# Fitting a minibinder to a PepSY-like domain

Let's begin with a tyrosine. It stands on a strand of our target, a PepSY-like domain-containing protein from Porphyromonas, offering a ring to pack against and a hydroxyl for hydrogen bonding. Facing it is a helical minibinder of 77 residues.

Here is the target: MKTLNDRYANARILDVDYDNGMVEVEIRHDKKEKEVLFTKSCEWISTSWEVAQRNVPEVVMQALRQKYPNGRIDDIDFIEMPQGSYYRFEIELSGDRDEYVYITPQGVITEVSVYHK

And here is the starting binder: MEFIKVIRGASIEEQLRLIREKVKEIQEKGNVEEGKALLSLTLELIQKNHKAGENVNMFILYFLELRIFLKRMRKLQ

Predicted starting complex, target first:
């Protein structure tokens, strides 16, 4: 797509999938495997990739631990969007509940998270 | 039906509130068809509000949550 080349120079396309009225592109860029989402009209929605916990700002980790002191982190993704970025944590809670938690780089938790089983 | 008509005419603040409540309801009930409908509607609102120069990040977050819900429901089937 035009926007992909403008945004991710030298990216290698690994996969392209069409789902639910949008285009999902998996790329290799900057030594990371990234998922890029576009609309059918090639409007960029988001780009995400997995990050190691050591690369998450401490203010973000403190916010997560304060809200979920007993949650186990299964996965961490960094998500770029048109007006800012988020860390998305997949956490396992007691009772075999999973929850996705979105936190800004400044440590602000959103209320998007809902129970997943 | 009435939900879709109401939300399209609402302010951005009201659209986000209505989407939040509907996403919670859909996830609690496991209603795949309503999830698909809300996913499409949320994408429509992202496109319209982005063209209008509005901040669409919260719409995108709810959109991503709906994608996760729908992928999980497919695995449970």
């Amino acid at each position: 797509m035009k926007t992909l080349n403008d945004r991710y120079a030298n990216a290698r396309i690994l996969d392209v999938d069409y789902d639910n009225g949008m285009v999902e592109v998996e790329i290799r860029h900057d030594k990371k495997e990234k998922e890029v989402l576009f609309t059918k009209s090639c409007e960029w929605i988001s780009t995400s990739w997995e990050v190691a916990q050591r690369n998450v700002p401490e203010v973000v980790m403190q916010a997560l631990r304060q809200k979920y002191p007993n949650g186990r982190i299964d996965d961490i993704d960094f998500i770029e969007m048109p007006q800012g970025s988020y860390y998305r944590f997949e956490i396992e809670l007691s009772g075999d509940r999973d929850e996705y938690v979105y936190i800004t780089p400044q440590g602000v938790i959103t209320e998007v998270s809902v129970y997943h089983k | 039906m009435e939900f879709i008509k109401v939300i399209r005419g609402a302010s951005i603040e009201e659209q986000l509130r209505l989407i939040r409540e509907k996403v919670k309801e859909i996830q609690e009930k496991g209603n795949v068809e309503e999830g698909k409908a809300l996913l499409s509607l949320t994408l429509e609102l992202i496109q319209k509000n982005h063209k209008a120069g509005e901040n669409v990040n919260m719409f995108i977050l709810y959109f991503l949550e709906l994608r996760i819900f729908l992928k999980r429901m497919r695995k449970l089937q």

Our tyrosine is the target's Tyr102, and the binder's fourth helix lies across it. Every structure and binding effect here is computed, and none is measured. Each candidate mutates the working design, meaning the best binder so far, and is compared with it.

## 1. p.Leu43Thr

Binder Leu43, on helix 3, rests against the target's Gly21. For p.Leu43Thr, the model expects binding to hold. The shorter threonine only grazes that glycine, while binder Val56 picks up target Pro82, perhaps in compensation. We keep the starting design.

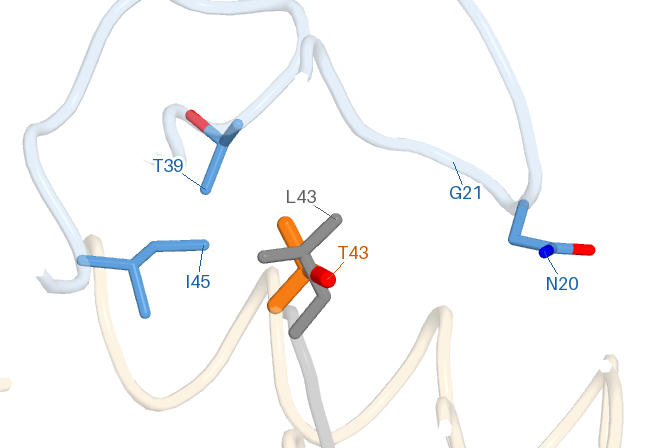
Here is p.Leu43Thr, with the old side chain gray, the new one orange, and target Asn20, Gly21, Thr39 and Ile45 blue. Dashes in these pictures mark polar contacts in a single prediction; only those that persist from model to model count as bonds in the text.

## 2. p.Ile60Tyr

On helix 4, binder Ile60 sits among target Ile45, Met81 and Pro82. Predicted binding deteriorates after p.Ile60Tyr. Tyrosine keeps the first two partners but loses the proline, and contacts shift elsewhere. This nonpolar patch probably suits a compact side chain better than a long ring with a polar tip, so isoleucine stays.

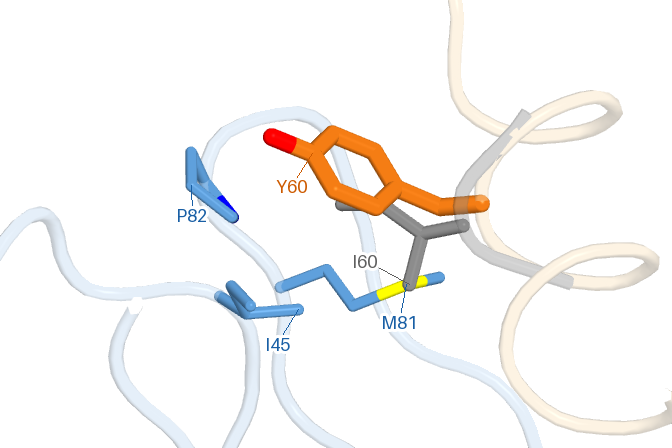
The p.Ile60Tyr mutation appears with target Ile45, Met81 and Pro82.

## 3. p.Gln27Lys + p.Arg72Lys

Binder Gln27 brushes target Val114 and His116, and binder Arg72 lies against target Lys117. In simulation, the double mutant is predicted to bind as favorably as the working design. Lys27 remains marginal, while Lys72 forms a salt bridge with target Asp98 and meets target Tyr100. This looks like an even trade, and neither mutation is kept.

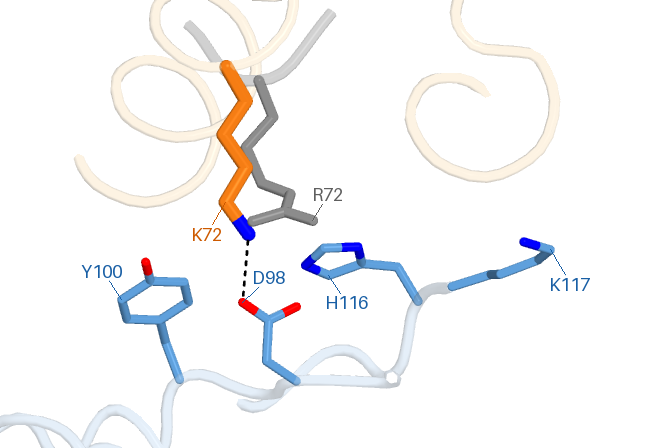
We see p.Arg72Lys with target Asp98, Tyr100, His116 and Lys117.

## 4. p.Glu54Tyr + p.Phe63Leu

Glu54, in a binder loop, hardly reaches target Gln83, while binder Phe63 leans on target Met22. The prediction classes this pair as affinity-enhancing, and both mutations enter the working design.

Tyr54 makes a backbone hydrogen bond to that glutamine, and Leu63 contacts target Ile45 as well as Met22. Binder Leu39 and Leu43 also close in on the methionine. Removing the bulky ring may let the helices settle around it, but we cannot divide the credit between the two mutations.

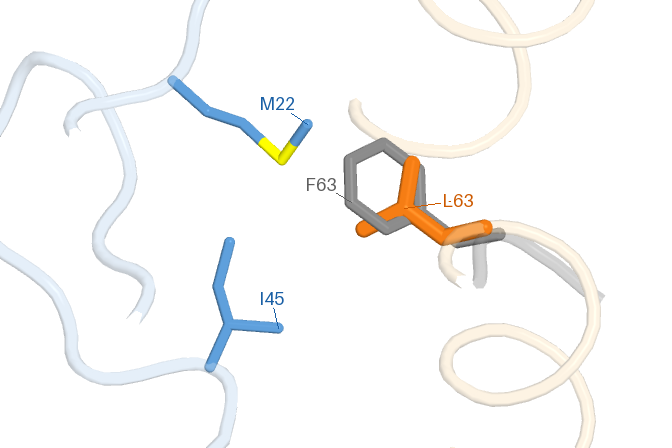
Here p.Phe63Leu sits beside target Met22 and Ile45.

## 5. p.Leu61Ile + p.Leu64Gln

Binder Leu61 spans target Met81, Tyr86, Tyr102, Thr110 and Val112, and binder Leu64 touches target Ile79. For the two mutations together, the model expects little change in binding. Ile61 lets go of the threonine, and Gln64 exchanges its nonpolar contact for a hydrogen bond to target Ser46. Both could be neutral, or they could cancel. We adopt neither here.

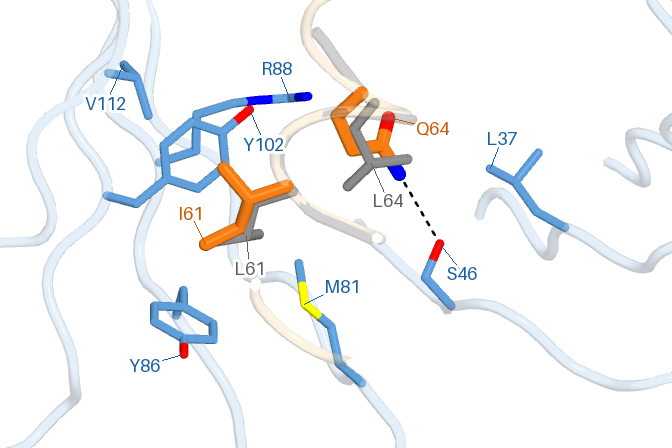
This is p.Leu61Ile + p.Leu64Gln among target residues including Ser46, Met81, Tyr86 and Tyr102.

## 6. p.Arg74Lys

Near the end of helix 4, binder Arg74 forms a salt bridge with target Asp19. Computed binding remains comparable after p.Arg74Lys. Lysine keeps the charge but scarcely reaches the aspartate, which suggests that this bridge contributes little. Arginine stays.

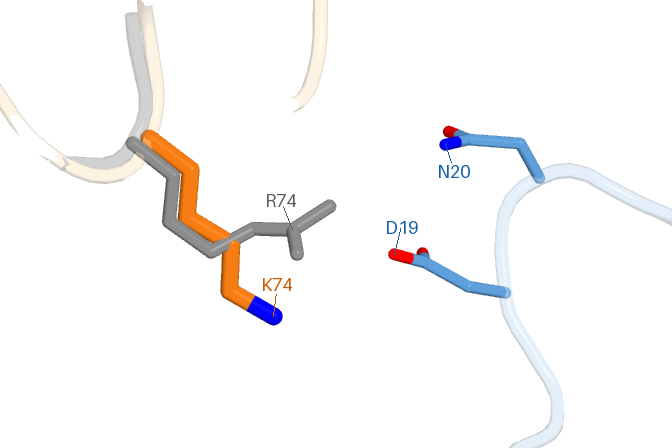
Target Asp19 and Asn20 accompany p.Arg74Lys.

## 7. p.Val23Leu + p.Leu63Phe

Binder Val23, on helix 2, has no lasting contact with the target, while binder Leu63 touches target Met22 and Ile45. In simulation, this candidate is predicted to bind less favorably than the working design, and we set it aside.

Leu23 reaches target Val114, but the restored phenylalanine loses target Ile45, and binder Leu39 and Leu43 leave the methionine. That mirrors candidate 4 and points toward leucine at position 63, although neither comparison isolates it.

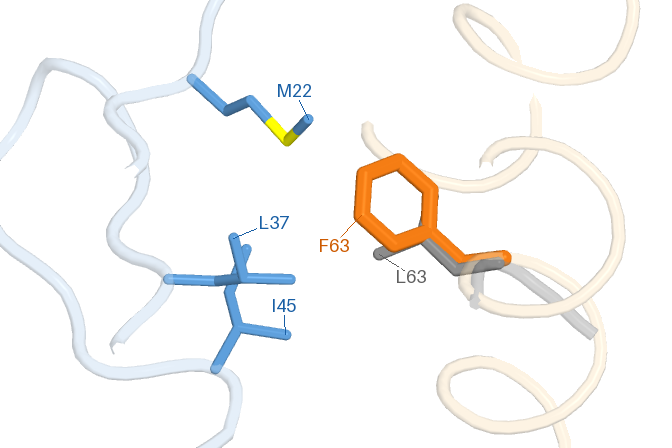
We see p.Leu63Phe with target Met22, Leu37 and Ile45.

## 8. p.Leu61Ile

Now take p.Leu61Ile alone, replacing the leucine that spans target Met81, Tyr86, Tyr102, Thr110 and Val112. The prediction classes it as affinity-enhancing, and it joins the working design.

Ile61 keeps just the first three partners, while elsewhere binder Gln27 gains a hydrogen bond to target Tyr115 and helix 3 meets target Gly21 and Thr39. Branching nearer the backbone may seat the whole binder better. Looking back, p.Leu64Gln probably cancels this benefit in candidate 5.

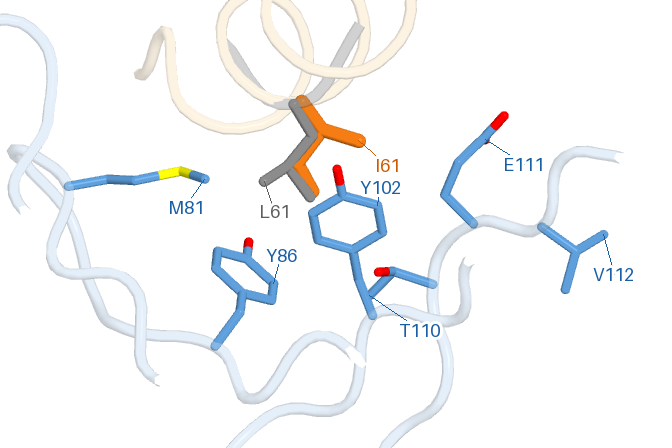
Here is p.Leu61Ile with target Met81, Tyr86, Tyr102, Thr110, Glu111 and Val112.

## 9. p.Gln27Lys

Binder Gln27 now lies against target Tyr115 and hydrogen-bonds to it. For p.Gln27Lys, the model expects binding to hold. Lysine stays against the tyrosine but bonds to target Ser113, apparently swapping one polar contact for an equivalent. We keep glutamine.

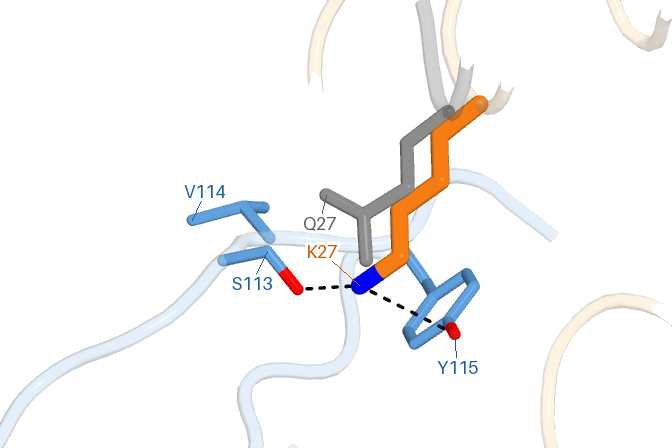
Target Ser113, Val114 and Tyr115 accompany p.Gln27Lys.

## 10. p.Gln27Tyr + p.Lys71Ile

This pair replaces the same glutamine, bonded to target Tyr115, along with binder Lys71, which skims target Glu35. Predicted binding remains comparable. Tyr27 settles on target Val114 and His116, Ile71 finds no stable partner, and helix 4 loses contacts with target Ser113 and Tyr115. The new packing may balance those losses. Neither mutation goes forward.

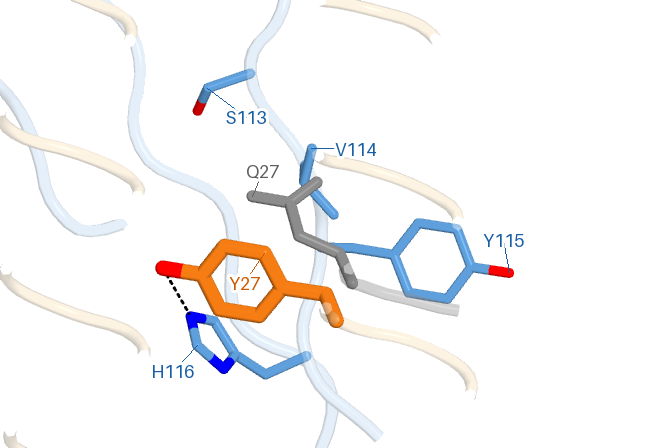
We see p.Gln27Tyr with target Ser113, Val114, Tyr115 and His116.

## 11. p.Asn55Leu

Binder Asn55, in the loop before helix 4, rests on target Gln83. In simulation, the leucine variant is expected to bind as favorably as the working design. Leu55 makes no persistent contact, and neighboring Val56 trades its backbone hydrogen bond to the glutamine for packing. The asparagine seems dispensable, but with nothing gained, it stays.

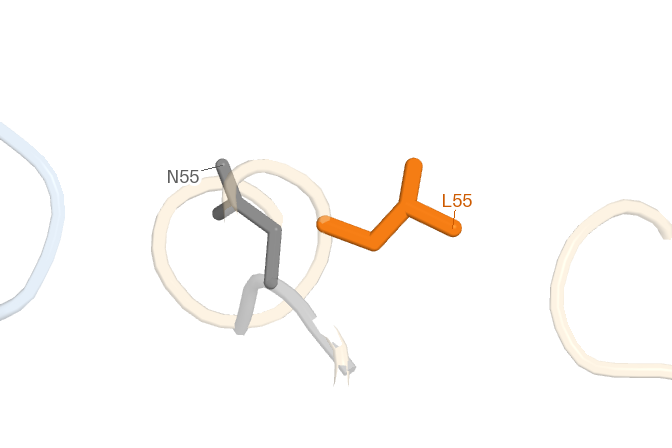
For p.Asn55Leu, the old binder is laid onto the new pose, with no target residue close enough to draw.

## 12. p.Gln27His

We return to binder Gln27 and its hydrogen bond with target Tyr115. The prediction classes p.Gln27His as affinity-neutral. Histidine keeps the packing without the bond, and helix 4 loses contacts with that tyrosine. Position 27 appears tolerant of quite different side chains, and we leave it alone.

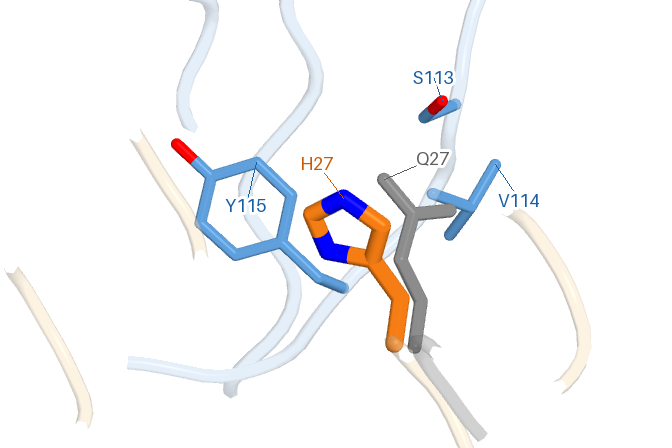
Here p.Gln27His appears with target Ser113, Val114 and Tyr115.

## 13. p.Glu65Met

Binder Glu65 presses against target Tyr102, hydrogen-bonds to it and to target Ser113, and makes a backbone hydrogen bond with target Tyr115. For p.Glu65Met, the model expects binding to rise, and we carry it forward.

Met65 keeps the backbone bond and packs against target Tyr102 and Ser113. Elsewhere, binder Lys24 bonds to the backbone of target Val112, and binder Lys71 pairs with target Asp19. Why might giving up hydrogen bonds help? Stripping water from a carboxylate is costly, and methionine plausibly fills the space without that penalty.

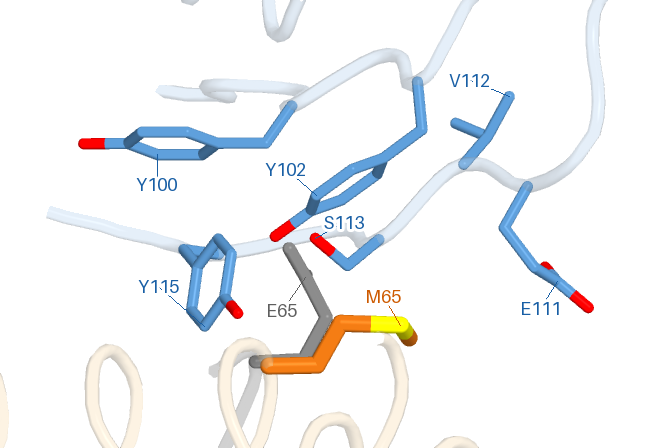
This is p.Glu65Met among target residues including Tyr100, Tyr102, Ser113 and Tyr115.

## 14. p.Leu39Tyr

Binder Leu39, on helix 3, touches Asn20 in a target loop. Computed binding remains comparable after p.Leu39Tyr. Tyrosine meets the same asparagine, while contacts around target Glu43 and Pro82 reshuffle. There seems to be room for a ring but no reward, so leucine stays.

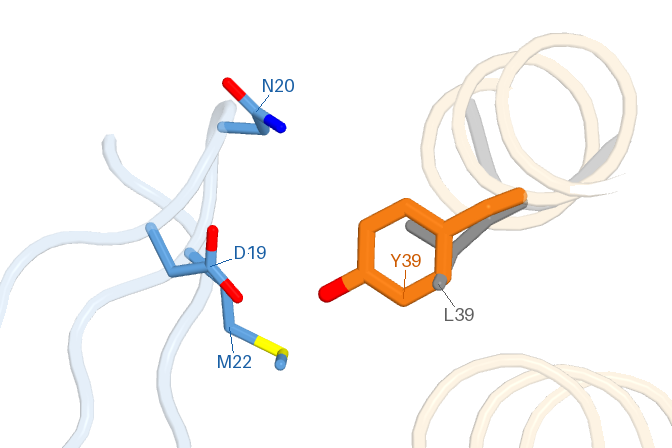
Target Asp19, Asn20 and Met22 accompany p.Leu39Tyr.

## 15. p.Val56Ile

Binder Val56 holds target Gln83 through a backbone hydrogen bond. In simulation, the isoleucine variant is predicted to bind as favorably as the working design. The bond survives, presumably because it depends little on the side chain. We keep valine.

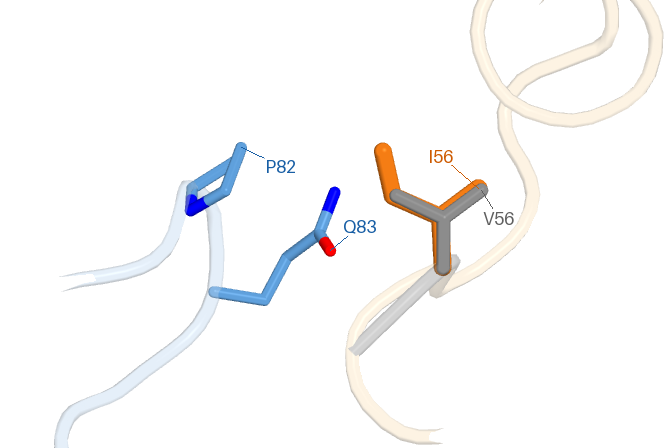
We see p.Val56Ile beside target Pro82 and Gln83.

## 16. p.Tyr62His

Binder Tyr62 lies against target Glu111 and hydrogen-bonds to it. The prediction classes p.Tyr62His as affinity-neutral. Histidine retains only the packing, though new contacts from binder Asn57 and Met58 to target Tyr86 may make up the difference. Tyrosine stays.

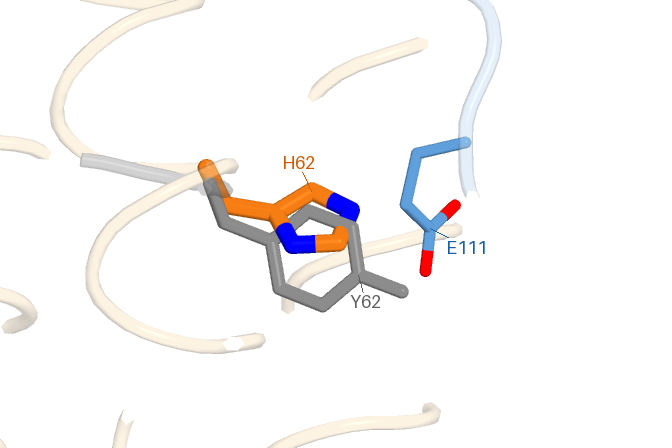
Here p.Tyr62His faces target Glu111.

## What this target wants

The best design is candidate 13, carrying p.Glu54Tyr + p.Leu61Ile + p.Phe63Leu + p.Glu65Met. It is predicted to bind far better than the start, and its interface is modelled with confidence.

Here is its sequence: MEFIKVIRGASIEEQLRLIREKVKEIQEKGNVEEGKALLSLTLELIQKNHKAGYNVNMFIIYLLMLRIFLKRMRKLQ

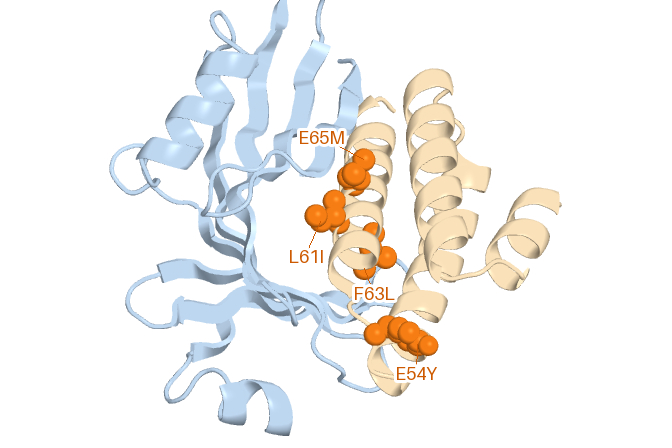
The whole final complex shows the target in pale blue and the binder in pale orange, with side chains that differ from the start as orange spheres.

So what do we take away? The predictions favor a nonpolar, nonaromatic core along binder helix 4. Ile60 fits target Ile45, Met81 and Pro82, and Ile61 fits target Met81, Tyr86 and Tyr102. Binder Leu63 covers target Met22 and Ile45, binder Leu64 meets target Ile79, and binder Met65 lies against the tyrosine we began with. The binder's Tyr54 comes along too, but its own contribution is unknown.

Around that core, the modelled interface is polar. Binder Gln47 hydrogen-bonds to target Ser41 and Glu43, and binder Asn57 to the backbone of target Gln83 and Gly84. The binder's positive charges answer the target's acids: Arg20 and Lys24 pair with Glu111, Arg67 with Glu24 and Glu35, Lys71 and Arg74 with Asp19, and Arg72 with Asp98. The substitutions tried at binder positions 27, 39, 43, 55, 56, 62, 71, 72 and 74, some only in pairs, make little predicted difference.

The predictions argue against tyrosine at binder position 60 and glutamate at 65, and more tentatively against phenylalanine at 63 and glutamine at 64. Above all, they favor getting the shape of the nonpolar side chains to match the target over simply adding bulk or hydrogen bonds.